Client: An arginine on one strand of my target, the LPS assembly lipoprotein LptE from an unclassified Salinisphaera, meets a tryptophan, a serine and a methionine of my 87-residue minibinder.

Target: MPIPMRAGVLLLTLWLSACGFHMAGSVAGSGLDGLQVEYEQRYRVLPPPLIDVLRERTGGGDGQASARLVIRGIDDTRRVLSVSPQDGRANAFELISEASFDLIRDGETLLRDQQVSTQRDVGFDDSRRLAADAESRDLRAAMHAELADLILLRVETALAP

Starting binder: DLIDYVMKEFQWYPSPMLLVGASDEEKDKYFDKGWEELKEKLKEFFKENGVSEEELEEIKKEIKKRNKKLVEKYAEEMKKLREQAQQ

Folding the sequences together gives this model.
Amino acid sequence: MPIPMRAGVLLLTLWLSACGFHMAGSVAGSGLDGLQVEYEQRYRVLPPPLIDVLRERTGGGDGQASARLVIRGIDDTRRVLSVSPQDGRANAFELISEASFDLIRDGETLLRDQQVSTQRDVGFDDSRRLAADAESRDLRAAMHAELADLILLRVETALAP
Amino acid sequence: DLIDYVMKEFQWYPSPMLLVGASDEEKDKYFDKGWEELKEKLKEFFKENGVSEEELEEIKKEIKKRNKKLVEKYAEEMKKLREQAQQ
């Protein structure tokens, strides 16, 4: 385990690199391997895609987790954007996915009650209403992957030396 | 607790706002299709919790009732959007 790598690499490579900072580029990965991802599920079912993605990108486990990423909530909602003036039925809606989280390291809360969100617009006509609903479910997985990117960016920033 | 959890999953299948303005026959079709998909997705969950077919029918009926109320709620919101589109 490269325990002191963030600080030690900066010290060691100051002369070589750069350091200035090419070390900073490498820091982005060092806090995430082994980061413990926590999400409380009341029942044993498949986790939301966001949780799968986060665990996959952080090594899937309890590393030597001095840091814990706690997902407090995941909220997938839908809002009507427009309706047909002729029959009043929806012809476009907005998908919104949001997640809230804390970051805790060594018992200290580094990030508290953080929230990230993403959205997609979906348009359709009457003949495709059921297919549009199914397509929106596929979009949710992509939106959760985007939420994971947003969360991990904030986590990387907070864990950087 | 179980019905509340299943209700959360079912509210994505089918979307209540897509049912506003649909005939009763169309609403039943969408609901039945979404229910069968949900049952398959959660079949191990129902098995682990000992849910009988009779209990599944009761859950289906309650979910259908709550979905109808959501459709009515969204109908009010979409009425405003329709009025804006006609202006």

Consultant: That is target Arg78. Every structure and binding effect here comes from computation, not laboratory measurement.

Client: True or false: with Lys41His, the binder binds less well than the starting design.

Consultant: False; it is predicted to bind better. Neither side chain, on binder helix 2, steadily touches the target. Binder Phe45 gains packing on target Leu46 while binder Ser15 loses its hydrogen bond to Arg78, leaving no clear explanation. This mutant becomes the parent sequence.

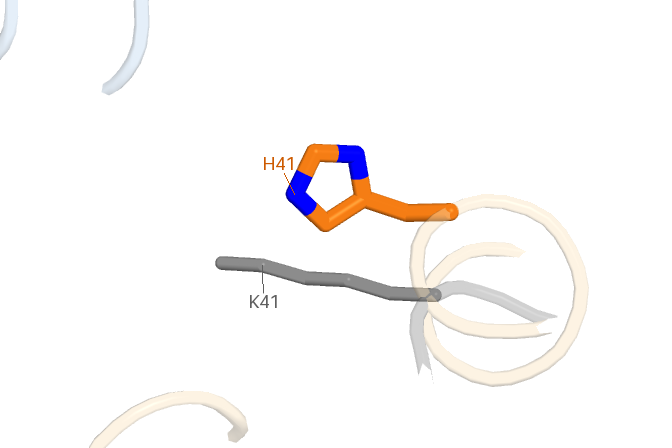
Lys41His, with the old side chain gray and the new one orange; target residues, blue in these close-ups, are too distant to appear. Dashes in these pictures mark polar contacts in a single prediction; the discussion ignores those that don't recur across predictions.

Client: Does Leu2Ala do anything to binding?

Consultant: Yes, it weakens predicted binding. Leucine, on helix 1, grazes target Arg44, whereas alanine packs against target Tyr43. Binder Glu9 loses its salt bridge to target Arg140, and binder Gln11 its backbone hydrogen bond to Arg78, so the helix may shift.

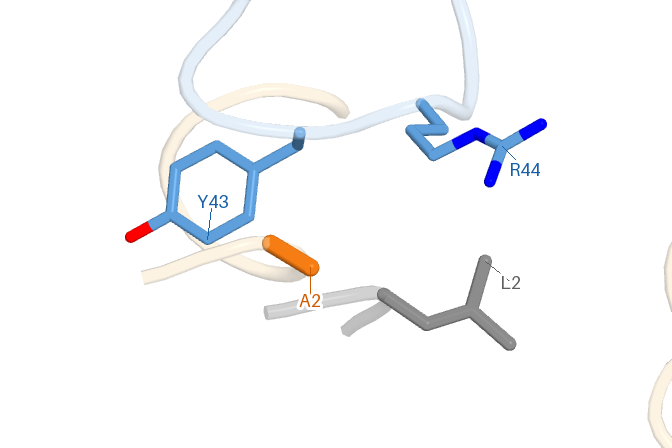
Leu2Ala beside target Tyr43 and Arg44.

Client: Say what Ala22Lys does to the interaction.

Consultant: It loosens it greatly in the prediction, leaving no reliable binding arrangement. This loop alanine just brushes target Arg89, where a long, positive lysine may be crowded or repelled.

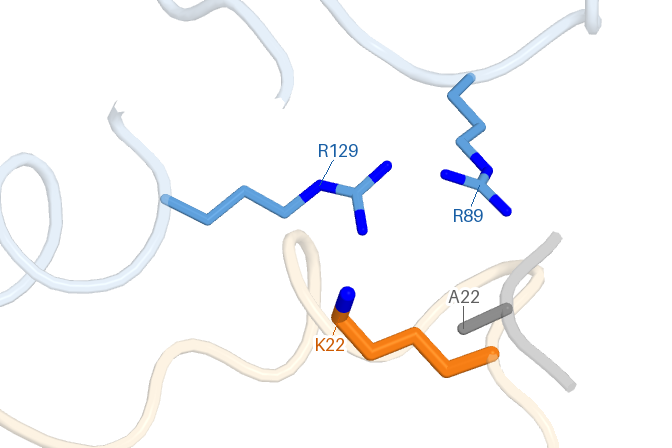
Ala22Lys with target Arg89 and Arg129.

Client: With Trp12Ile, would the complex be more or less stable?

Consultant: Far less stable, as modelled, and the binder cannot be placed confidently. The helix 1 tryptophan lies against target Arg78, Ser136, Arg137 and Arg140, with a backbone hydrogen bond to Arg137. Broad aromatic rings suit arginines, and isoleucine probably cannot cover that surface.

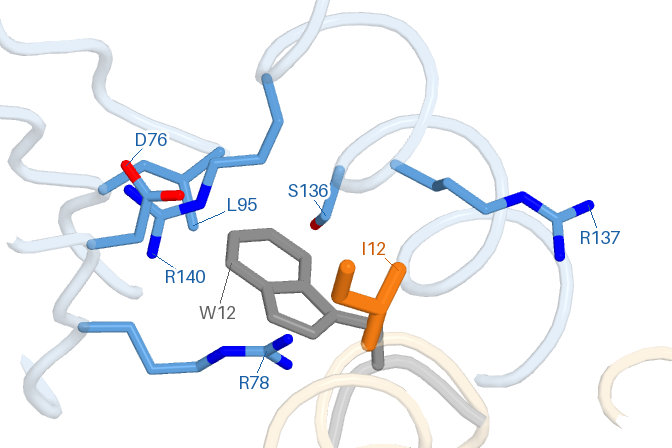
Trp12Ile among target Asp76, Arg78, Leu95, Ser136, Arg137 and Arg140.

Client: Does Leu81Gln make the binder stick better?

Consultant: No, predicted binding is much worse, with no trustworthy pose. The leucine, on helix 3, rests on target Val80 and Val83, a greasy patch that likely suits polar glutamine poorly.

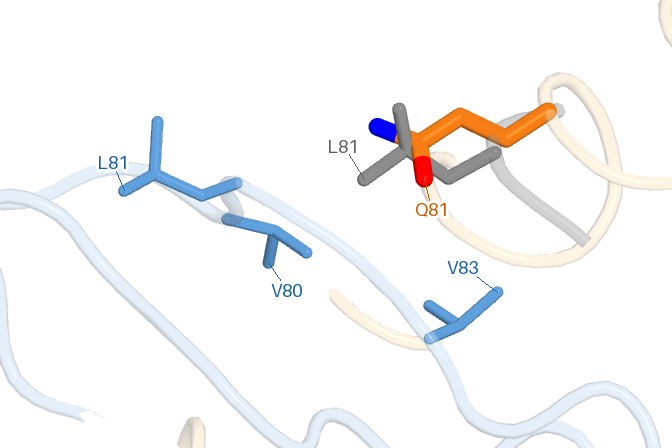
Leu81Gln facing target Val80, Leu81 and Val83.

Client: Does Phe45Ala make this a better binder?

Consultant: No, it is expected to be about the same. The helix 2 ring packs against target Arg44, Val45 and Leu46, which alanine only skims, so that packing seems dispensable. The parent sequence keeps phenylalanine.

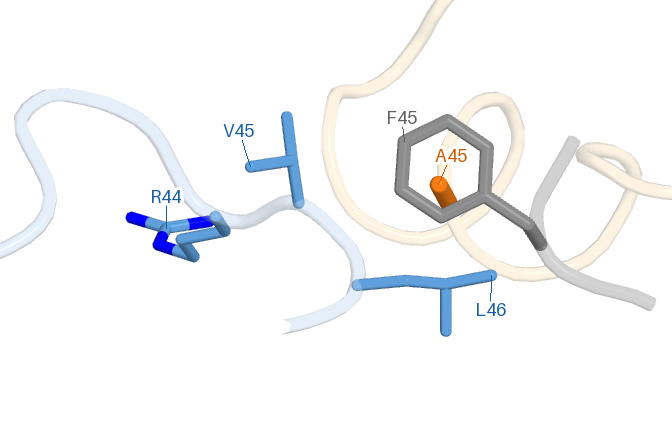
Phe45Ala alongside target Arg44, Val45 and Leu46.

Client: True or false: with Glu37Asp, the binder falls short of the parent sequence.

Consultant: False; it is predicted to bind about as well. The helix 2 glutamate forms a salt bridge with target Arg137, while the shorter aspartate holds no lasting contact. The bridge appears optional, though Glu37 stays.

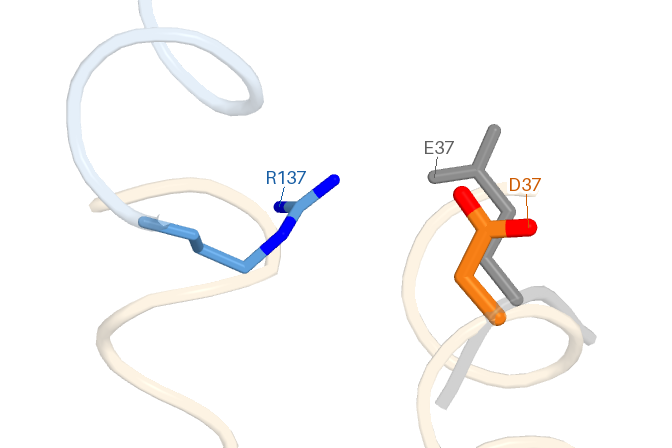
Glu37Asp near target Arg137.

Client: Does Glu37Lys affect binding at all?

Consultant: Yes, it sharply weakens predicted binding, and no dependable pose emerges. Since aspartate gives up the same bridge harmlessly, the likelier problem is a positive charge facing Arg137.

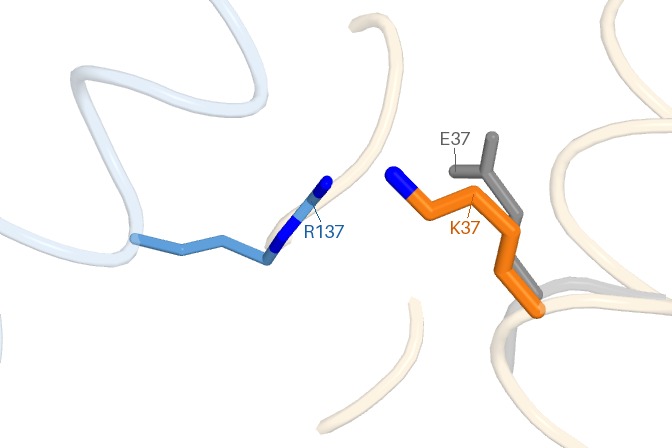
Glu37Lys, laid onto the parent sequence's pose, with target Arg137.

Client: What does the binder substitution Leu42Arg do to the interaction?

Consultant: It tightens the modelled interaction. Leucine, on helix 2, hardly reaches target Leu46. Arginine sits near target Arg140, normally an unfavorable pairing, so its own contacts don't explain the gain. New packing of binder Val51 against target Arg44 may contribute. This becomes the parent sequence.

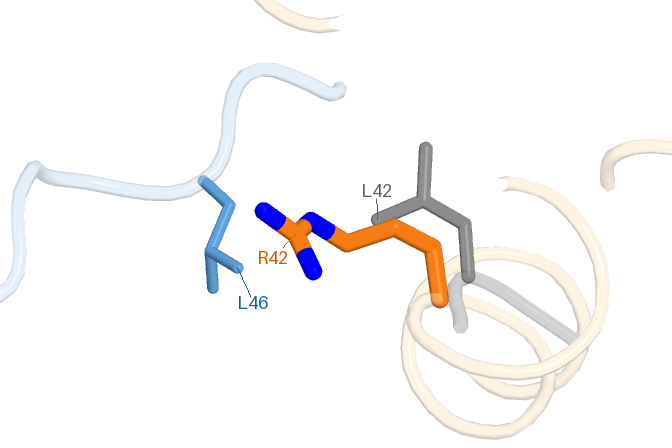
Leu42Arg next to target Leu46.

Client: If Arg82Phe goes in, is the complex more or less stable?

Consultant: Less stable, by prediction. Both side chains, on helix 3, pack against target Val83, Pro85, Asp87 and Gly88, but only arginine hydrogen bonds to the backbone of Pro85 and Gln86. Losing those bonds, along with binder Glu26's salt bridge to target Arg89, plausibly explains the drop.

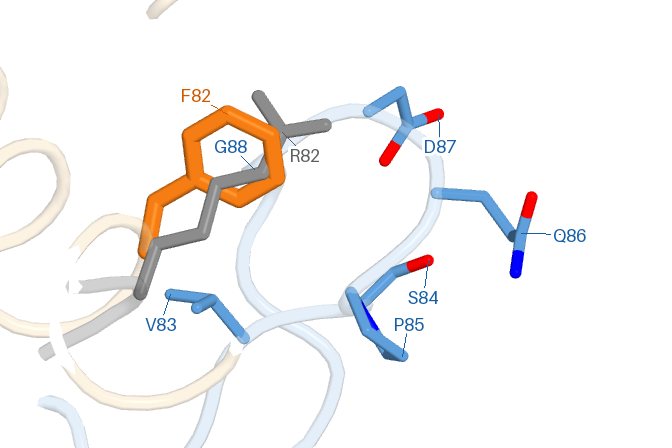
Arg82Phe along target Val83 through Gly88.

Client: Would Pro14Lys help the binder stick?

Consultant: No, computed binding is far worse. The loop proline packs against target Asp133, and lysine forms a salt bridge there. Despite new hydrogen bonds nearby, binder Trp12 loses its packing on Arg78 and its backbone bond to Arg137, and binder Leu18 loses its backbone bond to Arg89. Accommodating lysine may displace these anchors.

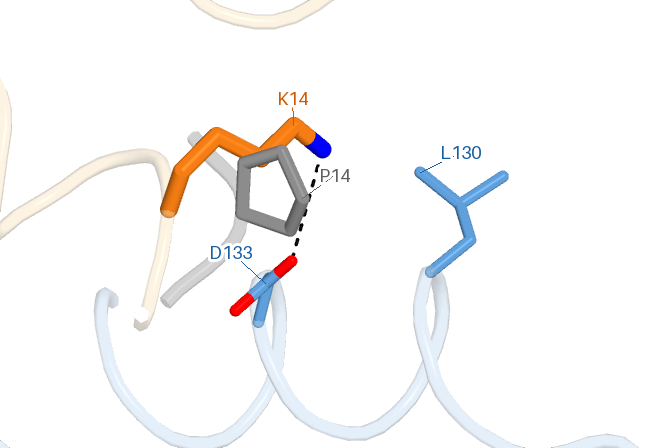
Pro14Lys near target Leu130 and Asp133.

Client: Is the binder any better with Phe45Ile?

Consultant: No, it is predicted to be worse. Isoleucine keeps target Val45 and Leu46 but loses Arg44, as do binder Leu2 and Val51, although binder Asn49 gains a hydrogen bond to its backbone. Because alanine is tolerated, the branched shape may matter more than the missing ring.

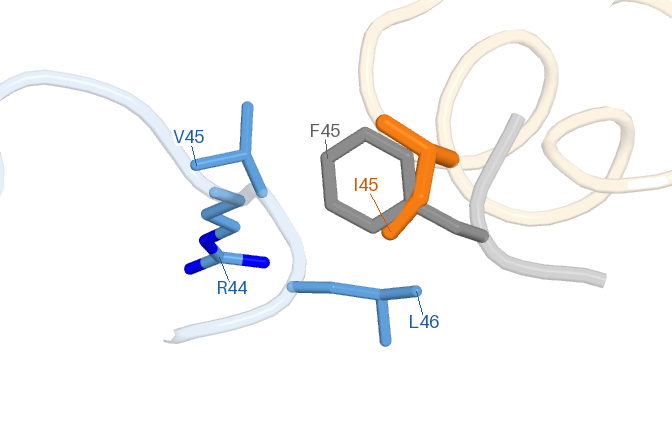
Phe45Ile against target Arg44, Val45 and Leu46.

Client: True or false: Met17Glu binds less well than the parent sequence.

Consultant: True, far less well in the prediction, with no credible placement. This loop methionine nestles against target Arg78, Arg79, Val80 and Phe93. Despite the arginines, the spot seems to need a nonpolar chain, and burying a charge is costly.

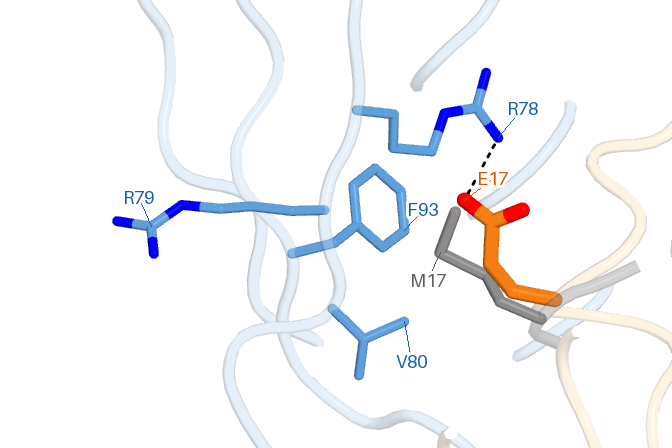
Met17Glu amid target Arg78, Arg79, Val80 and Phe93.

Client: Does Pro14Ala change binding?

Consultant: Yes, it greatly strengthens predicted binding. Alanine touches Asp133 more lightly than proline, while binder Tyr30 gains a hydrogen bond to it, and binder Leu18 and Arg42 gain packing on target Ala132 and Leu46, respectively. A small residue may let the loop settle where lysine disrupts it. This becomes the parent sequence.

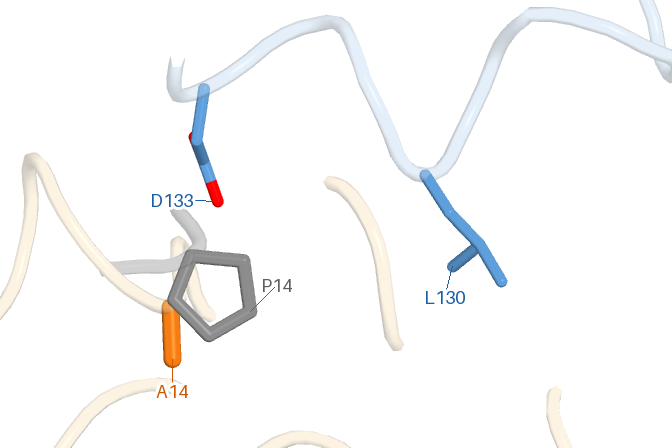
Pro14Ala beside target Leu130 and Asp133.

Client: Say what Glu37Asp does to the interaction in this new parent sequence.

Consultant: Nothing notable; the modelled interaction holds. The salt bridge to Arg137 again disappears without apparent cost, and Glu37 stays.

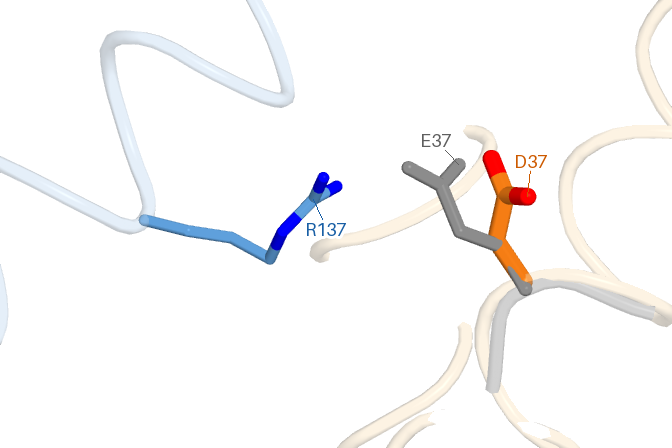
Glu37Asp in the new parent sequence, with target Arg137.

Client: Which design is best overall?

Consultant: The one carrying Lys41His, Leu42Arg and Pro14Ala. It is predicted to bind far better than the start, with a confidently modelled interface.

Final binder: DLIDYVMKEFQWYASPMLLVGASDEEKDKYFDKGWEELKEHRKEFFKENGVSEEELEEIKKEIKKRNKKLVEKYAEEMKKLREQAQQ

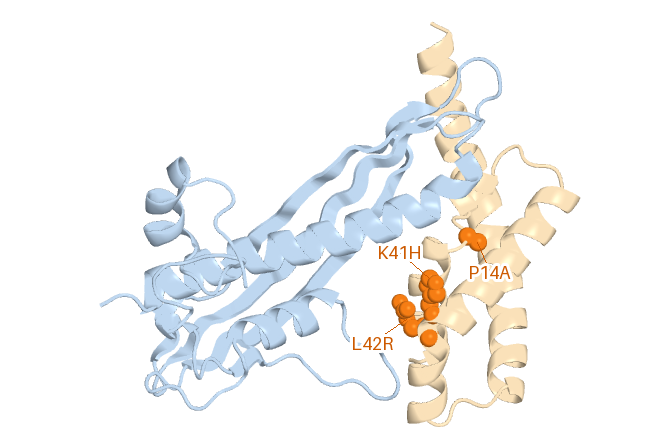
The final complex, with the target pale blue, the binder pale orange and the changed side chains as orange spheres.

Client: What does this target want from a binder?

Consultant: The predictions favor tryptophan at binder position 12 among target Arg78, Arg137 and Arg140, and nonpolar Met17 and Leu81 against the strand surface around target Val80. They favor binder Arg82 hydrogen bonding to the target's Pro85 and Gln86 backbone, and a small alanine at 14 beside target Asp133.

Elsewhere on the binder, they prefer Leu2, His41 and Arg42, for less clear reasons, and accept either acid at 37 and phenylalanine or alanine at 45. They disfavor lysine at 14, 22 or 37, isoleucine at 12 or 45, and polar replacements at 17 or 81. A new salt bridge appears to be a poor trade if it unseats the main anchors.